# Antibody edits at a helical site on a Vibrio DUF2383 protein

An arginine sits among the leucines, lysines and glutamates of a mostly helical site on the target, the DUF2383 domain-containing protein from Vibrio. The binder is an antibody Fv. All structures and binding effects described here come from calculation, not experiment.

Target sequence: MRNENIASIIELIHSGNDIYKKAIDNIDNTSLNHVLQDLVHVREHAALELKPYAIANPQTADDTPASYTIKAREVYSDVMKEVSSDKESMYLEQLEGVESKVLKEIENVITAQPEQADNAVLLKVRSDIKSCKEKLSNISLIS

Starting Fv: VH: QITLKESGPTLVKPTQTLTLTCTFSGFSLSTSGVGVSWIRQPPGKALEWLASIYWNDSKRYNPSLKSRLTVTKDTSKNQVVLTMTNMDPVDTATYYCARIEYDYFAYWGQGTLVTVSS VL: DIQMTQSPSSLSTSVGDRVTITCRASQDIYNVLAWYQQKPGKAPKLLIYDGYSLQSGVASRFSGSGSGTDFTFTISSLQPEDVATYFCQQFLPYQYTFGQGTKLEIK

Predicted structure:
């Protein structure tokens, strides 16, 4: 199951998108919500790019998706803690935390799997997720 | 504040084994995603990567030098150790250790010049 | 093995001039490239990562562009403190490869 860890990254991205969508639904700032929607698009594209590498053995995927959904919720438990009284600041901190958890899992996989082809797409995805995190940090510094 | 410092001999003879220690502070190798690399620079020449070690004890070596290199860590002492066997005058260089951040190096030691001469 | 070819090897220009340095990879490395500055007797300083992202604390006159095989590093208006050697770096396939460097001097 050399791509088992890629499936966990994809699930972290999907679960994190639910947190993005909750933030968009609860933030009244149209300009900020457009930025967040653009980040969700980048993240959805990243998950699509990784998908071929997660389905190398489709016969095991049935148990894998349910297990990764539970693990993703556990990974994000620390992210969901309240860290600010301001609604926008709270969501921006949570979303930065989401990106930090995805990047941590990508680093775990990269250090364990030296195969260049899988790592090349994963490295591109790491760069895209880093860019999302940096955009979130820049918004926090301005506001 | 993140700092790294290289220590070890500054002069070795041909055929001897070089052992260098990187002592660092401001971060831990118990932290997921963190690593340390050894990189050298011969006088007036390009940087050359030697070896890397990560928090999970995963190791990477420059393939052209792999048979001569060993990298180890002591997480409790905040140290990484490089061993390089069969030193030659062409190995004369400044040796750096650097913290790995997403495979880029934002934090470097000051470097230590190692001269290999008979 | 991915080879990095950096050009020019040296460059002499005037304060206020725009400086352009290129790195070319022998294979597609996406945006997996960084630029470093190194002054004599000092360790390298990271300026640009992931092709175009500016490292924290680095002046905005420095920029990077490109992807795939052709990468460009730019100083928009050269300052006296920018005299240094500049290197590119990539890490596919998990082998950190550095360009041979460009020595930048002021006339």
């Amino acid at each position: 199951m050399r791509n088992e860890n890629i499936a966990s990254i994809i699930e972290l991205i999907h679960s994190g998108n639910d947190i993005y969508k909750k933030a968009i639904d609860n933030i009244d700032n149209t300009s900020l919500n457009h930025v967040l929607q653009d980040l969700v698009h980048v993240r959805e594209h990243a998950a699509l790019e990784l998908k071929p590498y997660a389905i190398a053995n489709p016969q095991t995927a049935d148990d894998t998706p349910a297990s990764y959904t539970i693990k993703a919720r556990e990974v994000y438990s620390d992210v969901m803690k309240e860290v600010s009284s301001d609604k926008e600041s709270m969501y921006l901190e949570q979303l930065e935390g989401v990106e930090s958890k995805v990047l941590k899992e990508i680093e775990n996989v990269i250090t364990a799997q030296p195969e260049q082809a899988d790592n090349a797409v994963l490295l591109k995805v790491r760069s895209d997720i880093k860019s999302c995190k940096e955009k979130l940090s820049n918004i926090s510094l301005i506001s | 504040q993140i700092t790294l410092k290289e220590s070890g001999p500054t002069l070795v003879k041909p055929t001897q084994t070089l052992t260098l220690t990187c002592t660092f502070s401001g971060f831990s190798l118990s932290t997921s995603g963190v690593g340390v690399s050894w990189i050298r620079q011969p006088p007036g020449k390009a940087l050359e990567w030697l070896a890397s070690i990560y928090w999970n004890d995963s190791k990477r070596y420059n393939p052209s030098l792999k048979s001569r290199l060993t990298v180890t860590k002591d997480t409790s002492k905040n140290q990484v150790v490089l061993t390089m066997t069969n030193m030659d005058p062409v190995d004369t260089a400044t040796y750096y250790c650097a913290r790995i951040e997403y495979d880029y190096f934002a934090y470097w030691g000051q470097g230590t010049l190692v001269t290999v001469s008979s | 093995d991915i080879q990095m070819t950096q050009s020019p090897s040296s460059l002499s220009t005037s304060v206020g001039d725009r400086v352009t340095i290129t790195c070319r990879a022998s294979q597609d490395i996406y945006n997996v490239l960084a630029w470093y500055q190194q002054k004599p007797g000092k360790a390298p300083k990271l300026l640009i990562y992931d092709g175009y992202s500016l490292q924290s604390g680095v002046a905005s006159r420095f920029s990077g562009s490109g992807s795939g095989t052709d990468f460009t590093f730019t100083i928009s208006s050269l300052q006296p403190e920018d005299v240094a050697t500049y290197f590119c770096q990539q890490f596919l396939p998990y082998q950190y490869t550095f360009g041979q460097g460009t020595k930048l001097e002021i006339k």

Binder residues are marked heavy or light and numbered sequentially along each chain; unmarked residues belong to the target. Each design is compared with the baseline, the best design so far, initially the starting Fv.

## Heavy Tyr104His

Heavy Tyr104, in CDR-H3, only grazes Lys130. With histidine, predicted affinity is much lower, and no reliable binding pose emerges. So slight a contact does not explain the loss; the tyrosine may support the loop's shape.

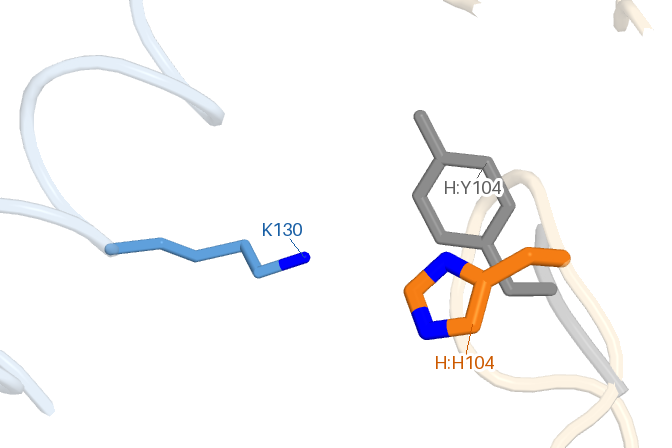
Heavy Tyr104His overlaid on the baseline pose near Lys130, with the old side chain gray, the new one orange and target residues blue. The close-ups each come from a single predicted structure, whose polar contacts are dashed; some don't hold up in repeat predictions, and the text doesn't count them.

## Heavy Asn56Tyr + heavy Tyr104Gln

Heavy Asn56, in CDR-H2, hydrogen-bonds to Thr111, while heavy Tyr104 lies at the edge of Lys130. The calculation strongly disfavors the pair and leaves the pose uncertain. Crowding near Thr111 or loss of the CDR-H3 ring could be responsible.

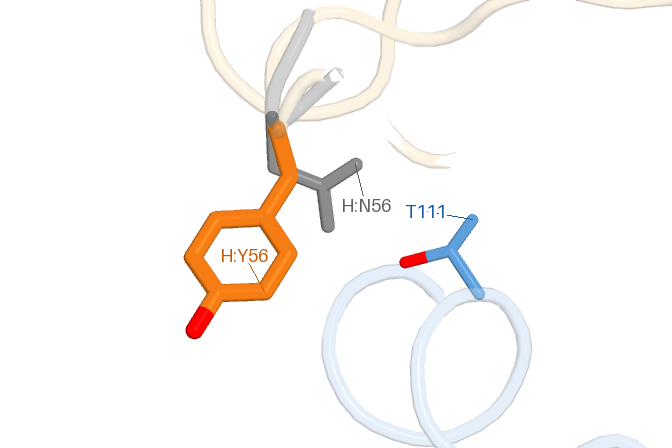
Heavy Asn56Tyr beside Thr111, overlaid on the baseline pose.

## Heavy Trp55Arg + light Phe91Ile

Heavy Trp55 (CDR-H2) rests against Glu107, Asn108 and Thr111, and light Phe91 (CDR-L3) against Leu123. This design is expected to be a much weaker binder. Its contacts cannot be assigned, but removing both rings plausibly costs packing on two helices.

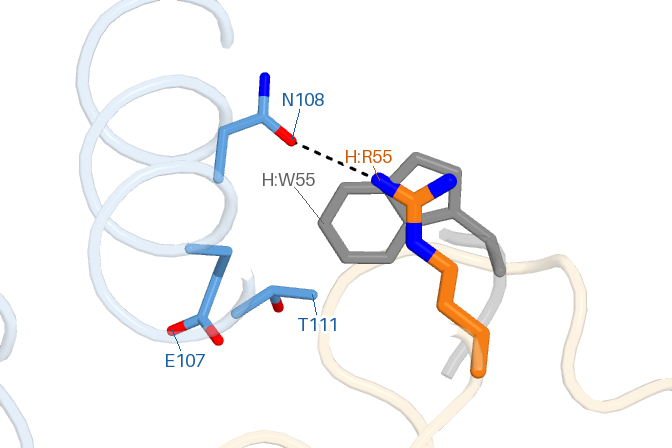
Heavy Trp55Arg with Glu107, Asn108 and Thr111.

## Heavy Tyr102Gln + light Tyr49Lys

Heavy Tyr102 (CDR-H3) contacts Leu103, Glu107, Arg126 and Lys130, and its backbone hydrogen-bonds to Arg126. Light Tyr49, in the framework, lies against Lys130 and Glu134, hydrogen-bonding to the latter. Predicted affinity is far lower, with no dependable pose. Flexible polar side chains probably replace these broad rings poorly.

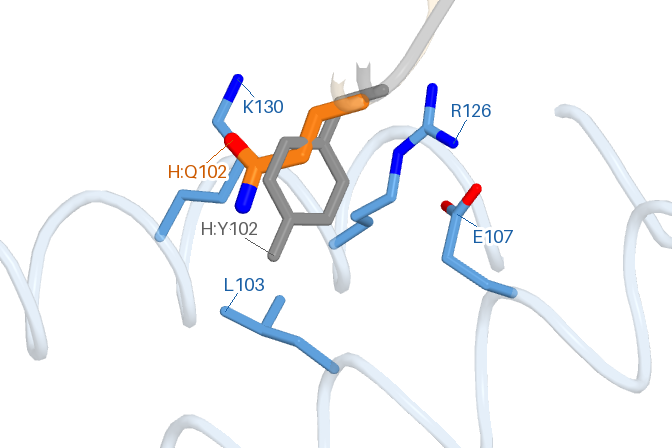
Heavy Tyr102Gln on the baseline pose, among Leu103, Glu107, Arg126 and Lys130.

## Heavy Tyr54Leu + heavy Arg60Glu

In CDR-H2, heavy Tyr54 packs against Thr111 and heavy Arg60 brushes Pro114. Together the edits are expected to hurt badly. The complex is unresolved; lost ring packing or a new negative charge near the Glu115 loop might account for this.

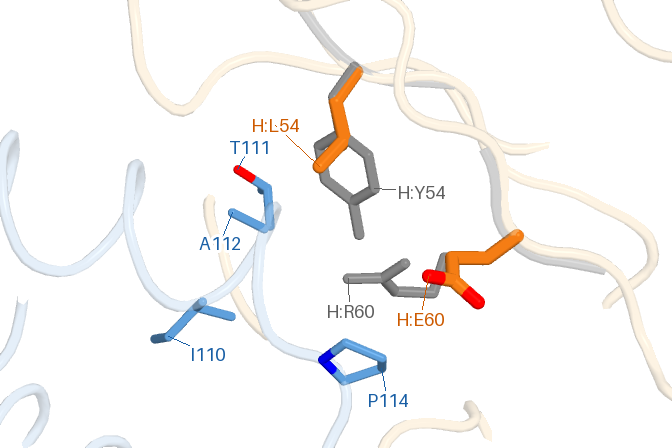
Heavy Tyr54Leu + heavy Arg60Glu on the baseline pose, with Ile110, Thr111, Ala112 and Pro114.

## Heavy Asp103Asn

Heavy Asp103 (CDR-H3) forms a salt bridge with Arg126 but sits near the like-charged Glu107. The neutral amide is strongly disfavored by the calculation, which finds no convincing pose. Since asparagine is nearly the same size, the salt bridge likely outweighs any repulsion from Glu107.

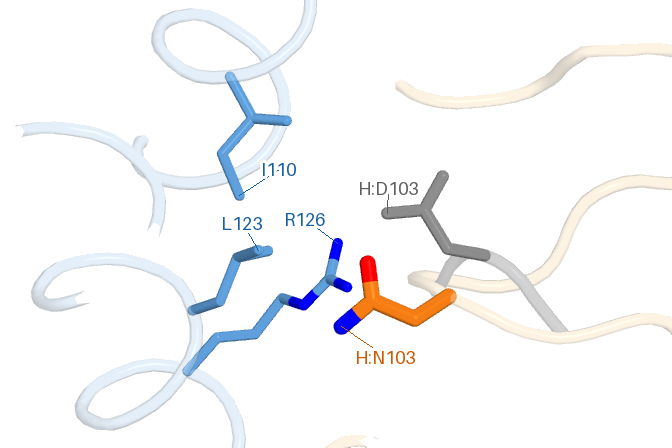
Heavy Asp103Asn on the baseline pose, near Ile110, Leu123 and Arg126.

## Heavy Ser58Thr + light Asp50Thr

Heavy Ser58 (CDR-H2) hydrogen-bonds to the Thr111 backbone. Light Asp50 (CDR-L2) packs and hydrogen-bonds with Ser127 and forms a salt bridge with Lys130. A much weaker binder is expected, and its placement is uncertain. The lost charge pair is a plausible cause, though branching at heavy position 58 may contribute.

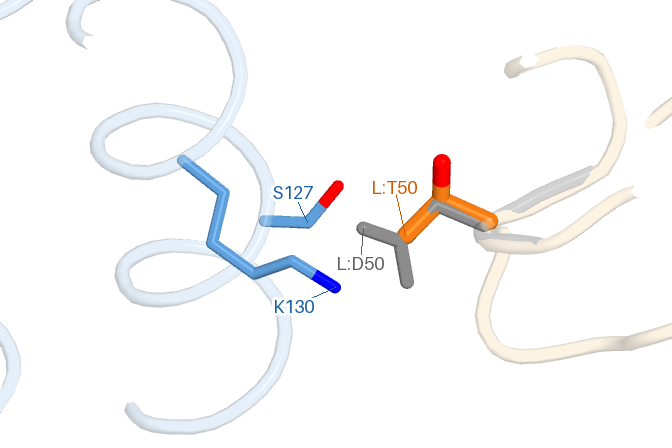
Light Asp50Thr on the baseline pose, beside Ser127 and Lys130.

## Heavy Ser32Tyr + heavy Arg60Asp

Heavy Ser32 (CDR-H1) sits against Lys104, while heavy Arg60 just reaches Pro114. Predicted affinity is much lower, without a trustworthy pose. Added bulk could crowd the helix, or the charge reversal could be at fault.

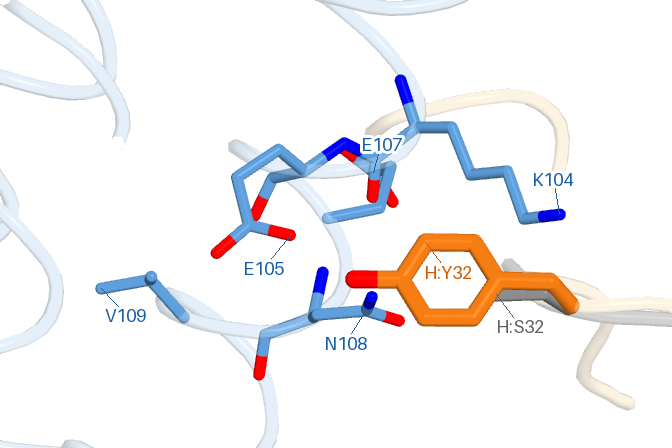
Heavy Ser32Tyr on the baseline pose, near Lys104, Glu107 and Asn108.

## Light Asn31Lys + light Phe91Tyr

Light Asn31 (CDR-L1) hydrogen-bonds to Ser127, and light Phe91 packs against Leu123. The calculation favors this design, which becomes the baseline.

Light Lys31 lies along Ser127, hydrogen-bonds to its backbone and to Ser131, and forms a salt bridge with Asp128. Light Tyr91 only skims Leu123 and Arg126. Elsewhere, heavy Arg60 gains a hydrogen bond to the Gln113 backbone, heavy Lys66 pairs with Glu115, and the heavy Tyr102 backbone bonds to Glu107. Heavy Ser32 loses its packing with Lys104, heavy Tyr102 its packing with Leu103, and heavy Asn56 its bond to Thr111. The lysine's reach and charge offer a likely explanation, but neither edit is tested alone.

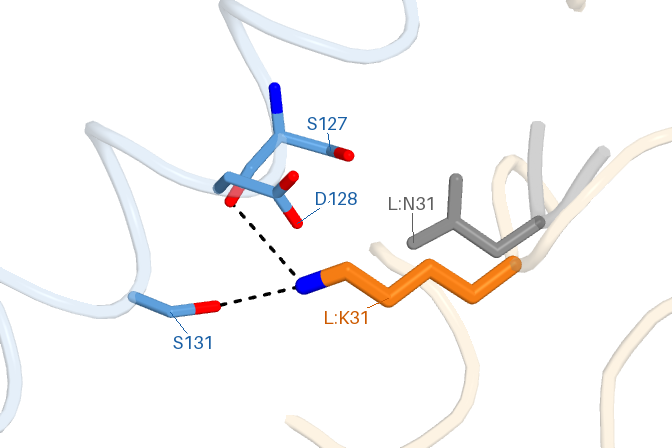
Light Asn31Lys with Ser127, Asp128 and Ser131.

## Heavy Tyr54Gly

Heavy Tyr54 still rests on Thr111. Removing its side chain is expected to hurt greatly, and no clear pose remains. Glycine gives up packing and may loosen the loop; the earlier design with leucine is also consistent with a preference for the ring.

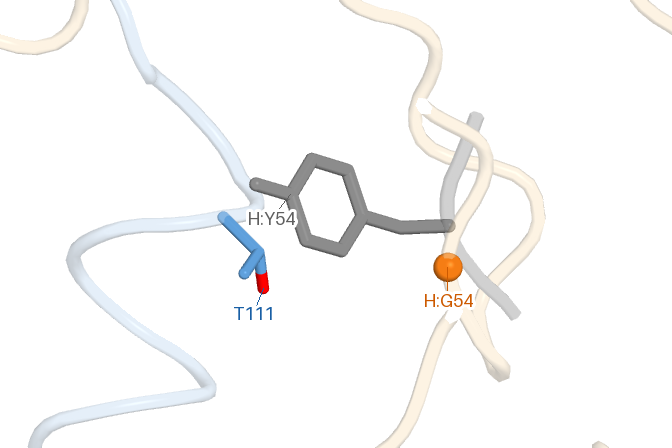
Heavy Tyr54Gly beside Thr111.

## Heavy Val34Ile

Heavy Val34 (CDR-H1) has no persistent contact with the target. Predicted affinity is essentially unchanged, and the edit is not kept. Isoleucine makes no lasting contact either, which probably explains the tolerance, although light Lys31 loses its bond to the Ser127 backbone.

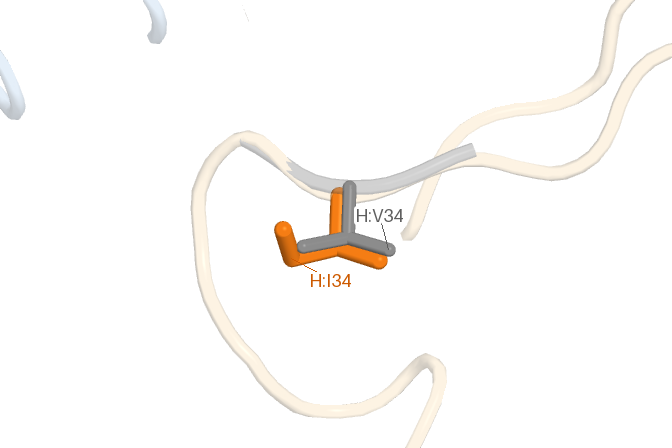
Heavy Val34Ile, with no target residue close enough to draw.

## Light Asp50Asn

In the baseline, light Asp50 touches Ser127 and pairs with Lys130, close to the like-charged Glu134. Asparagine gives a far lower predicted affinity and an undetermined pose. As in the design with threonine, the missing negative charge seems to cost more than relief from Glu134 returns.

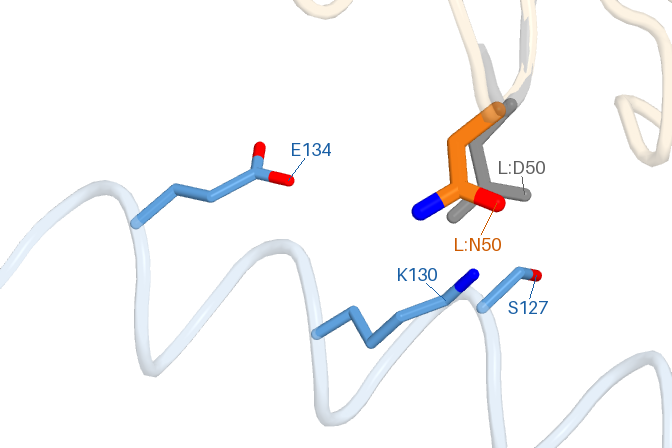
Light Asp50Asn on the baseline pose, with Ser127, Lys130 and Glu134.

## Heavy Gly33His

Heavy Gly33 (CDR-H1) makes glancing contact with Glu107 and Asn108. The calculation is about indifferent to histidine, so the baseline stands. The ring brushes those residues and Lys104, while hydrogen bonds are lost from heavy Ser32 to Asn108, heavy Arg60 to the Ile110 backbone, and light Lys31 to the Ser127 backbone. There appears to be room here, but no net gain from filling it this way.

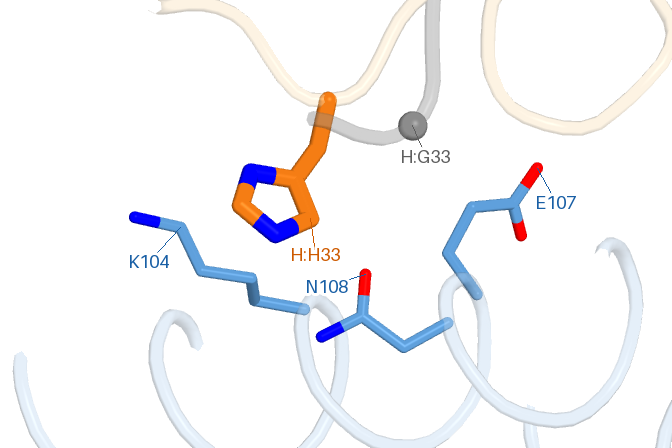
Heavy Gly33His near Lys104, Glu107 and Asn108.

## Heavy Tyr102Ile + light Asp50Thr

Heavy Tyr102 lies against Glu107, Arg126 and Lys130, its backbone bonding to the first two. Light Asp50 contacts Ser127 and pairs with Lys130. The design is expected to bind much more weakly and cannot be placed reliably. Both edits remove partners of Lys130, a possible cause, though their shares cannot be separated.

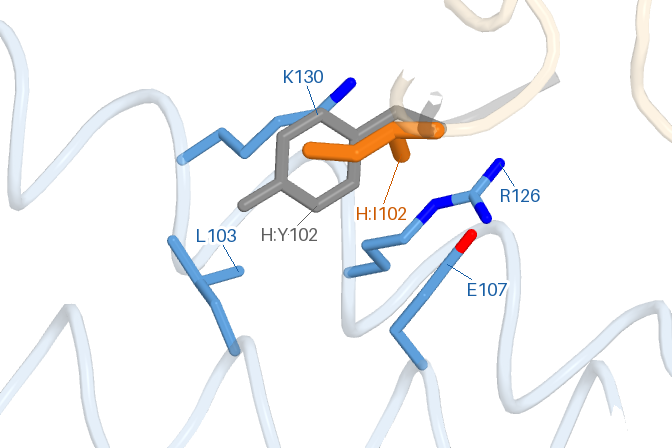
Heavy Tyr102Ile on the baseline pose, among Leu103, Glu107, Arg126 and Lys130.

## Heavy Trp55Phe + light Val32Ile

Heavy Trp55 now packs against Asn108 and Thr111, and light Val32 (CDR-L1) grazes Leu123 and Ser127. Predicted affinity is higher, and both edits join the baseline. Heavy Phe55 touches Asn108 and Thr111 only lightly, while light Ile32 brushes Leu123, Lys124 and Ser127. These faint contacts do not explain the gain; a subtly better fit from either edit is possible.

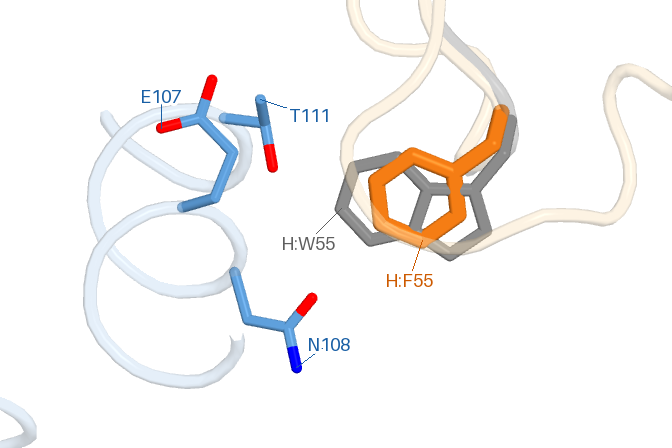
Heavy Trp55Phe with Glu107, Asn108 and Thr111.

## Light Tyr91Asp

Light Tyr91 has only marginal contact with Leu123 and Arg126. Aspartate is heavily disfavored by the calculation, and no credible pose results. Despite the nearby arginine, this position may need a large ring beside Leu123, a reading that also fits the designs with phenylalanine and isoleucine.

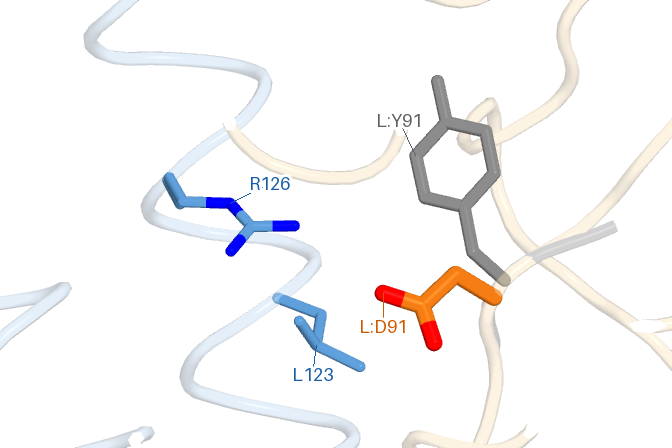
Light Tyr91Asp on the baseline pose, beside Leu123 and Arg126.

## Light Tyr94Gln

Light Tyr94 (CDR-L3), initially against Ile110 and Pro114, rests on Gln116 in the baseline. The glutamine design is expected to be a stronger binder and is kept. Light Gln94 makes a backbone hydrogen bond to Gln116, bonds to Asn119 and packs against Leu123. Heavy Arg60 gains contact with Gln116 but loses a bond to the Thr111 backbone, and Glu115 loses its hydrogen bond with heavy Tyr61 and salt bridge with heavy Lys66. A slimmer amide probably suits this polar loop well enough to offset those losses.

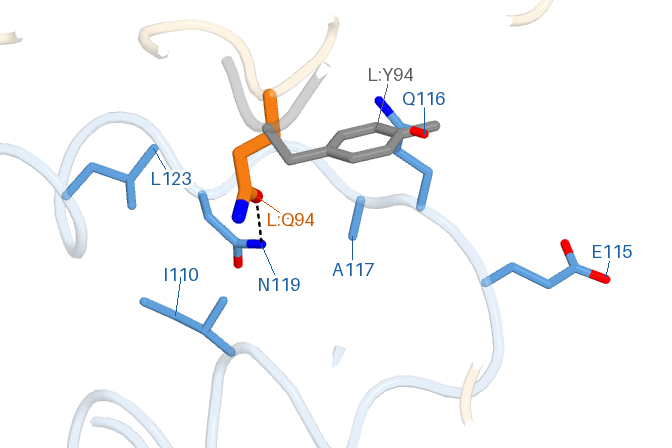
Light Tyr94Gln near Gln116, Asn119 and Leu123.

## The final design

The best design carries heavy Trp55Phe + light Asn31Lys + light Val32Ile + light Phe91Tyr + light Tyr94Gln. Its predicted affinity is much higher than that of the starting Fv, and its interface is modelled with confidence.

Final Fv: VH: QITLKESGPTLVKPTQTLTLTCTFSGFSLSTSGVGVSWIRQPPGKALEWLASIYFNDSKRYNPSLKSRLTVTKDTSKNQVVLTMTNMDPVDTATYYCARIEYDYFAYWGQGTLVTVSS VL: DIQMTQSPSSLSTSVGDRVTITCRASQDIYKILAWYQQKPGKAPKLLIYDGYSLQSGVASRFSGSGSGTDFTFTISSLQPEDVATYFCQQYLPQQYTFGQGTKLEIK

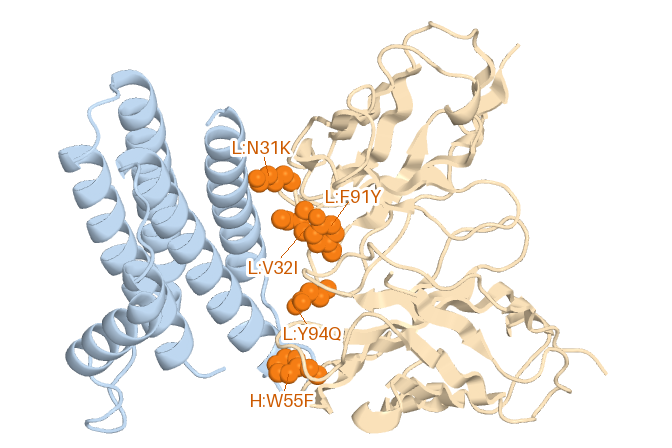
The final complex, with the target pale blue, the binder pale orange and side chains that differ from the start as orange spheres.

## What the target wants

The predictions favor acidic residues facing the target's basic helix surface: heavy Asp103 at Arg126 and light Asp50 near Lys130. Even asparagine is strongly disfavored at either position, although light Asp50 shows no salt bridge in the final model.

They also favor aromatic residues against the helices. Single edits support tyrosine at heavy 54, heavy 104 and light 91, even where direct contact is slight. Heavy Tyr102 and light Tyr49 pack broadly around Lys130, but are changed only in paired edits.

The predicted gains come with glutamine at light 94, beside Gln116 and Asn119; lysine at light 31, reaching Asp128, together with light Tyr91; and phenylalanine at heavy 55 together with light Ile32. The larger residues tried at heavy 33 and 34 make little difference. The calculations argue against neutralizing the two aspartates, replacing the helix-facing rings with small or charged residues and, less certainly, reversing the charge of heavy Arg60.